# Antibody variants against a PepSY domain-containing protein

The target is a PepSY domain-containing protein from Betaproteobacteria.

Target sequence: MNVFAKLLCATLLVASNLAWANLTRDDAAAVAQRASGGRVLSVEKSESSSQPVWRVKVVTAAGEVRVIQVDVATGQVR

Starting antibody Fv, numbered sequentially along each chain: VH: QVQLQESGPGLVKPSQTLSLTCSFSGFSFSSKLYRVGWIRQPSGKGLEWLAHINGRGRTSYNPSLKSRLTISKDTSKNQVSLKITSVTAADTAVYFCARIFAGFNQFDSWGQGTLVTVSS VL: DIQMTQSTSSLSASVGDRVTITCRASQSISDYLNWYQQKPGKAVKLLIEWASKLGSGVPSRFSGSGSGTDYTLTISSLQQEDFATYFCQQGDSSPLTFGQGTKLEIK

All structures and outcomes here are computed predictions about the interface, not measurements.

## Variant 1

Q: In the starting template, heavy-chain Phe101 rests against target Val31 and Arg34, and light-chain Tyr32 hydrogen-bonds to the target's Val77 backbone. What does heavy-chain F101S + light-chain Y32N do?

A: Predicted affinity falls sharply, and no reliable complex emerges. Lost aromatic bulk is a plausible cause, though either substitution could be responsible.

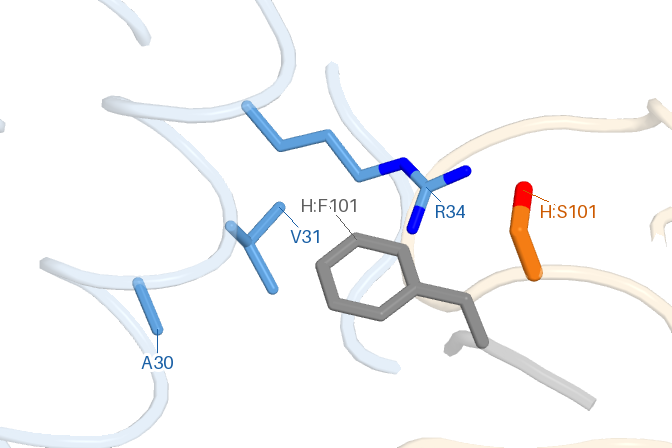
Heavy-chain F101S (old side chain gray, new orange) is shown with target Ala30, Val31 and Arg34 (blue). Each close-up shows one of several predicted models, with close polar atoms joined by dashes; the discussion ignores those that don't recur across predictions.

## Variant 2

Q: Heavy-chain Arg58 lies against target Trp20, and heavy-chain Ala102 against target Gly75. How does R58Y + A102H fare?

A: It ranks far lower, with no dependable placement on the target. Histidine may be too large for the space beside Gly75.

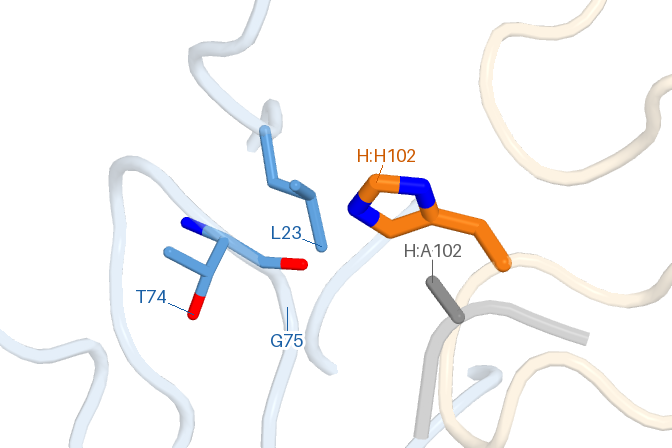
Heavy-chain A102H appears with target Leu23, Thr74 and Gly75.

## Variant 3

Q: Heavy-chain Ser31 hydrogen-bonds to target Asp27, as light-chain Tyr32 does to the target's Val77 backbone. What follows from heavy-chain S31F + light-chain Y32F?

A: The ranking hardly moves, and the template stays. Phe31 finds no stable partner, while Phe32 meets target Gln76 and Val77. Both hydrogen bonds seem dispensable, although contacts gained elsewhere may compensate.

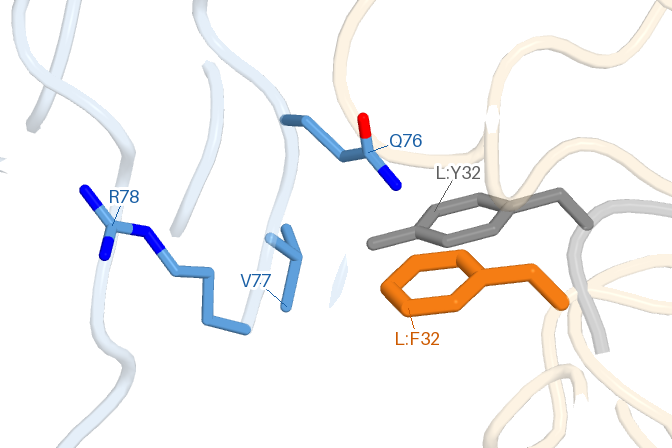
Light-chain Y32F appears with target Gln76, Val77 and Arg78.

## Variant 4

Q: Heavy-chain Ala102 touches target Gly75; light-chain Lys53 touches target Ala35 and hydrogen-bonds to the neighboring Arg34 backbone. What about heavy-chain A102V + light-chain K53R?

A: This variant is predicted to bind much more tightly and becomes the template. Val102 still meets Gly75, and Arg53 bonds to the Ala35 backbone. Heavy-chain Leu33 and Phe101 gain contacts with target Val31 and Ala35, respectively. A snugger fit along that helix may explain the gain, but neither substitution can be credited alone.

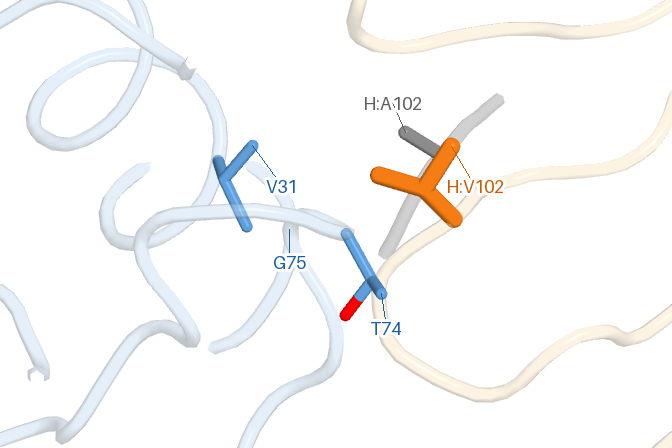
Heavy-chain A102V appears with target Val31, Thr74 and Gly75.

## Variant 5

Q: Heavy-chain Phe101 now covers target Val31, Arg34 and Ala35, while heavy-chain Val102 meets target Gly75. Where does F101Y + V102I land?

A: It comes out far behind in the prediction, without a trustworthy binding arrangement. The additions are only a hydroxyl and one carbon, suggesting little spare room at one or both positions.

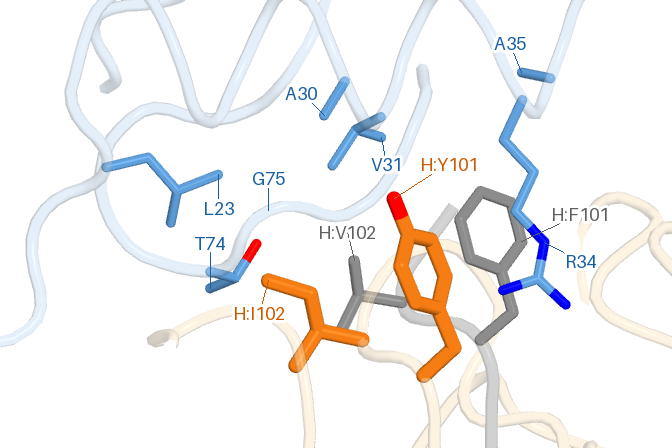
Heavy-chain F101Y + V102I appears with target Val31, Arg34, Ala35 and Gly75.

## Variant 6

Q: Heavy-chain Val102 sits on target Gly75, and heavy-chain Gly103 shares a backbone-to-backbone hydrogen bond with target Val77. What happens with V102F + G103H?

A: The pair is computed to be strongly unfavorable, and its placement is uncertain. Two rings probably crowd this stretch of CDR-H3, the third heavy-chain binding loop, where the backbones approach closely.

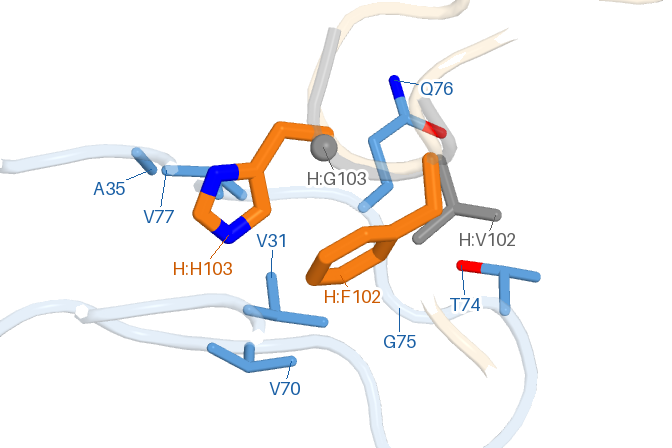
Heavy-chain V102F + G103H is overlaid on the template's pose, with target Gly75, Gln76 and Val77.

## Variant 7

Q: Heavy-chain Arg58 contacts target Ala19, Trp20 and the Ala73 backbone; light-chain Tyr32 contacts target Gln76 and Val77. How does heavy-chain R58D + light-chain Y32I compare?

A: Predicted affinity is essentially unchanged, so the template remains. Asp58 makes no lasting contact, and Ile32 retains only Gln76. Heavy-chain Lys32 and Arg56 now meet Trp20, perhaps offsetting the losses.

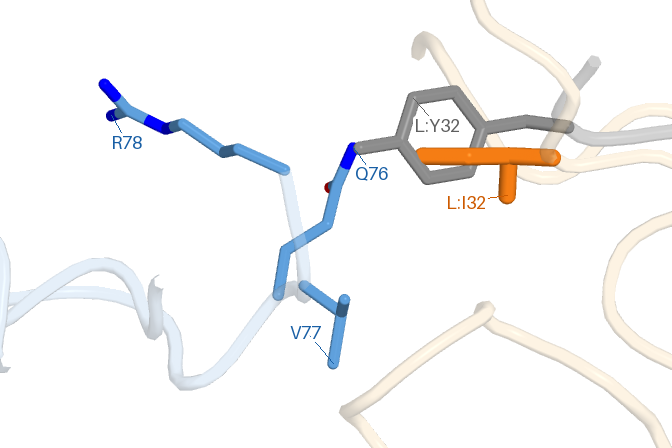
Light-chain Y32I appears with target Gln76, Val77 and Arg78.

## Variant 8

Q: Heavy-chain Lys32 and Gly103 hydrogen-bond to the target backbone at Ala21 and Val77, respectively. What does K32Y + G103N bring?

A: Predicted affinity falls steeply. Tyr32 only grazes target Asp27, while Asn103 keeps the backbone bond and reaches target Val31. Heavy-chain Leu33 loses target Ala30 and Val31, so the added side chain at 103 may disturb packing along the helix.

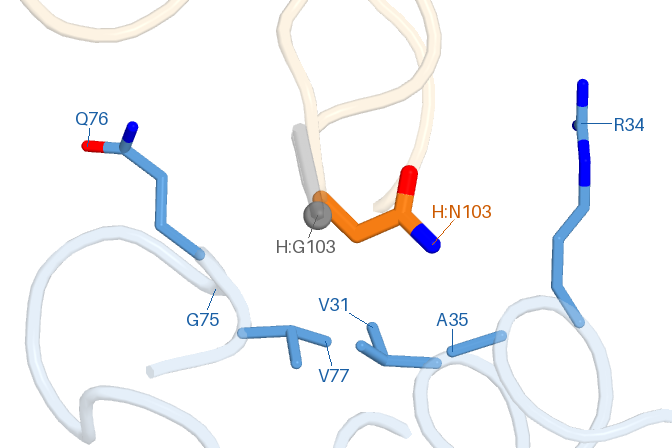
Heavy-chain G103N appears with target Val31, Ala35 and Val77.

## Variant 9

Q: Heavy-chain Lys32 hydrogen-bonds to the target's Ala21 backbone. What does K32L do alone?

A: It ranks about level and is not carried forward. Leu32 settles against target Ala21 and Leu23, apparently trading a hydrogen bond for comparable nonpolar contact. A positive charge seems unnecessary here.

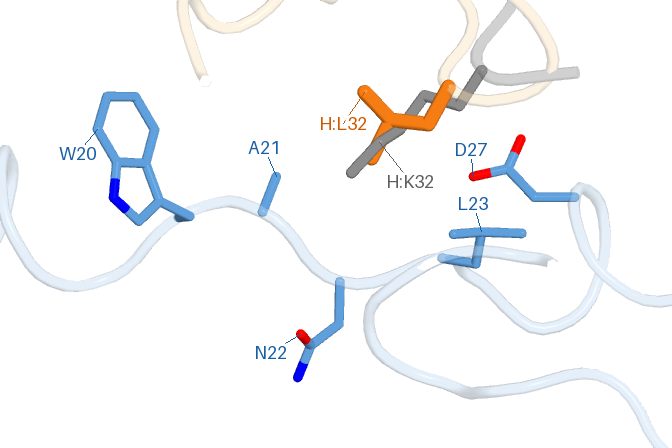
Heavy-chain K32L appears with target Ala21, Leu23 and Asp27.

## Variant 10

Q: Heavy-chain Phe101 spans target Val31, Arg34 and Ala35, while light-chain Glu49, in the framework, just brushes that arginine. How does heavy-chain F101E + light-chain E49Y fare?

A: It is predicted to bind much more weakly. Glu101 forms a salt bridge with Arg34 but gives up Val31 and Ala35, and Tyr49 makes little contact. Heavy-chain Leu33 also loses its helix contacts. The new charge pair probably cannot replace so much nonpolar packing.

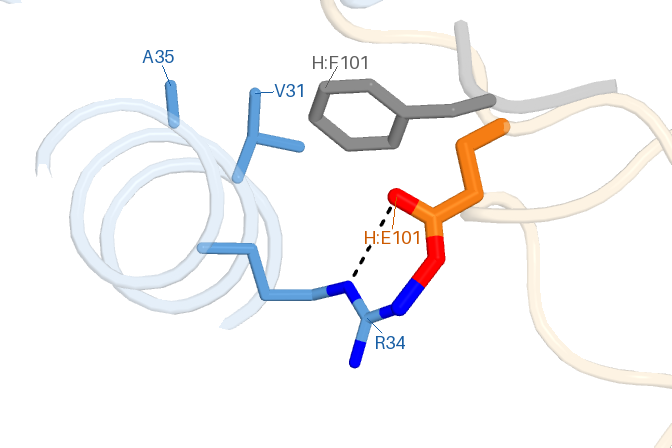
Heavy-chain F101E appears with target Val31, Arg34 and Ala35.

## Variant 11

Q: Heavy-chain Val102 and Gly103 meet the target loop at Gly75 and Val77. What is the effect of V102H + G103I?

A: The variant ranks far lower and cannot be placed reliably. Crowding is again a likely reason, and branched isoleucine may also resist a backbone shape that glycine adopts easily.

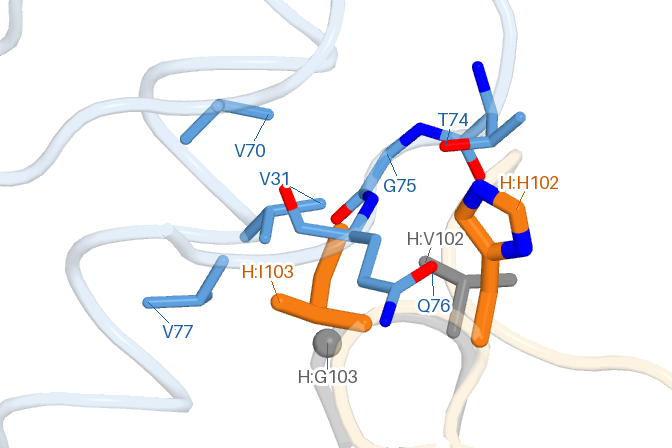
Heavy-chain V102H + G103I is overlaid on the template's pose, with target Val31, Gly75 and Val77.

## Variant 12

Q: Heavy-chain Gln106, in CDR-H3, makes only glancing contact with target Arg34. What does Q106D do?

A: Predicted affinity rises, and this becomes the template. Asp106 also scarcely reaches Arg34, so direct contacts do not explain the gain. Longer-range attraction between their opposite charges may contribute.

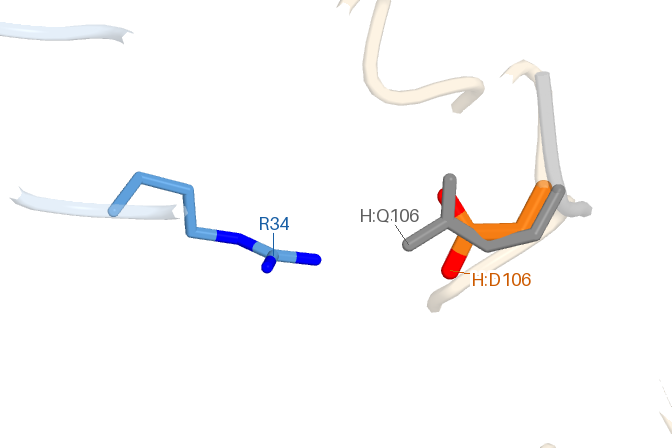
Heavy-chain Q106D appears with target Arg34.

## Variant 13

Q: Heavy-chain Arg35 skims target Thr74, and in this template light-chain Glu49 forms a salt bridge with target Arg34. Where does heavy-chain R35V + light-chain E49D land?

A: It comes out behind in the prediction. Neither new residue holds a contact with the target. Aspartate keeps the charge but is one carbon shorter, probably too short for the bridge; losing Arg35 may also matter.

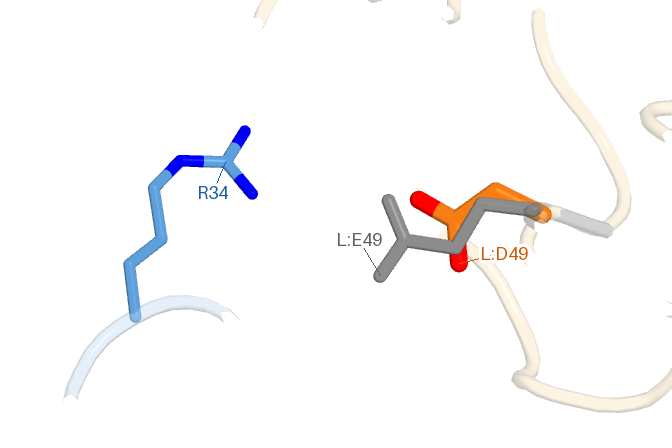
Light-chain E49D appears with target Arg34.

## Variant 14

Q: Heavy-chain Lys32 contacts target Leu23 and the Ala21 backbone, while light-chain Glu49 pairs with target Arg34. What about heavy-chain K32R + light-chain E49Y?

A: The combination is computed to be unfavorable. Arg32 bonds to the target's Asn22 backbone instead, and Tyr49 lies against Arg34 and bonds to its backbone. Although heavy-chain Asp106 gains a salt bridge to Arg34, losing the Glu49 bridge and some heavy-chain packing on the helix may cost more.

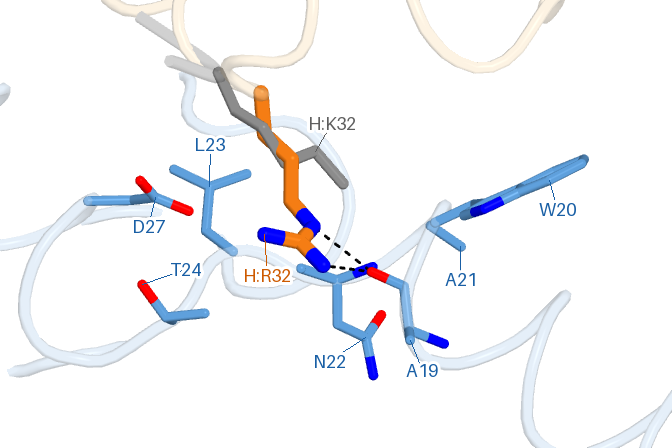
Heavy-chain K32R appears with target Ala21, Asn22 and Leu23.

## Variant 15

Q: Heavy-chain Arg58 leans on target Trp20, and heavy-chain Phe104 on target Ala35 and Val77. How does R58G + F104Y compare?

A: It ranks higher and becomes the template. Tyr104 keeps both contacts and adds a hydrogen bond to the Ala35 backbone. Gly58 hardly meets the target, but heavy-chain Asn54 now bonds to the target's Ala19 backbone, and heavy-chain Asp106 bridges to target Arg34. These polar contacts plausibly help, though each substitution's share is unknown.

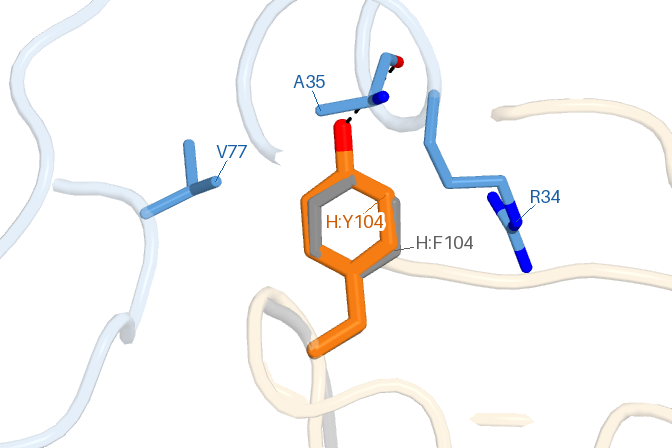
Heavy-chain F104Y appears with target Arg34, Ala35 and Val77.

## What the predictions favor

The best design, variant 15, ranks far higher than the start. It carries heavy-chain R58G + A102V + F104Y + Q106D and light-chain K53R.

Final sequence: VH: QVQLQESGPGLVKPSQTLSLTCSFSGFSFSSKLYRVGWIRQPSGKGLEWLAHINGRGGTSYNPSLKSRLTISKDTSKNQVSLKITSVTAADTAVYFCARIFVGYNDFDSWGQGTLVTVSS VL: DIQMTQSTSSLSASVGDRVTITCRASQSISDYLNWYQQKPGKAVKLLIEWASRLGSGVPSRFSGSGSGTDYTLTISSLQQEDFATYFCQQGDSSPLTFGQGTKLEIK

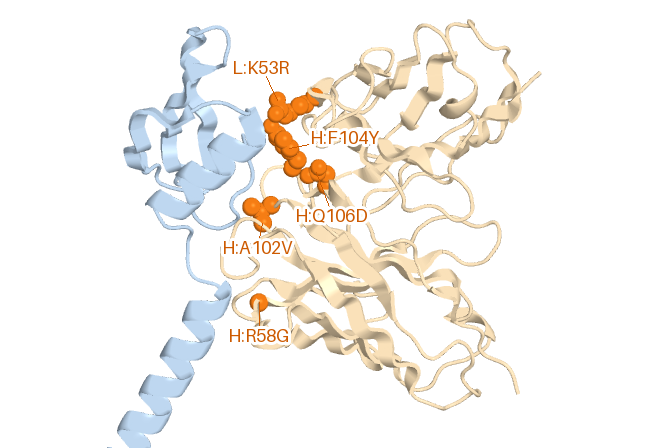
The final complex shows the target in pale blue, the binder in pale orange and the substituted side chains as orange spheres.

The predictions favor a closely fitted heavy-chain core: Phe101 and Leu33 against the target helix around Val31, compact Val102 on target Gly75, and Gly103 bonded to the target's Val77 backbone. Heavy-chain Tyr104 adds both a ring and a hydrogen bond at target Ala35, whose backbone light-chain Arg53 also engages.

They also favor acidic side chains within reach of target Arg34: heavy-chain Asp106 and Asp108, and light-chain Glu49. Heavy-chain positions 31, 32 and 58 and light-chain position 32 accept some variety.

Judging from paired substitutions, the predictions argue against replacing heavy-chain Phe101 or Gly103, going larger than valine at heavy-chain position 102, or shortening or neutralizing light-chain Glu49.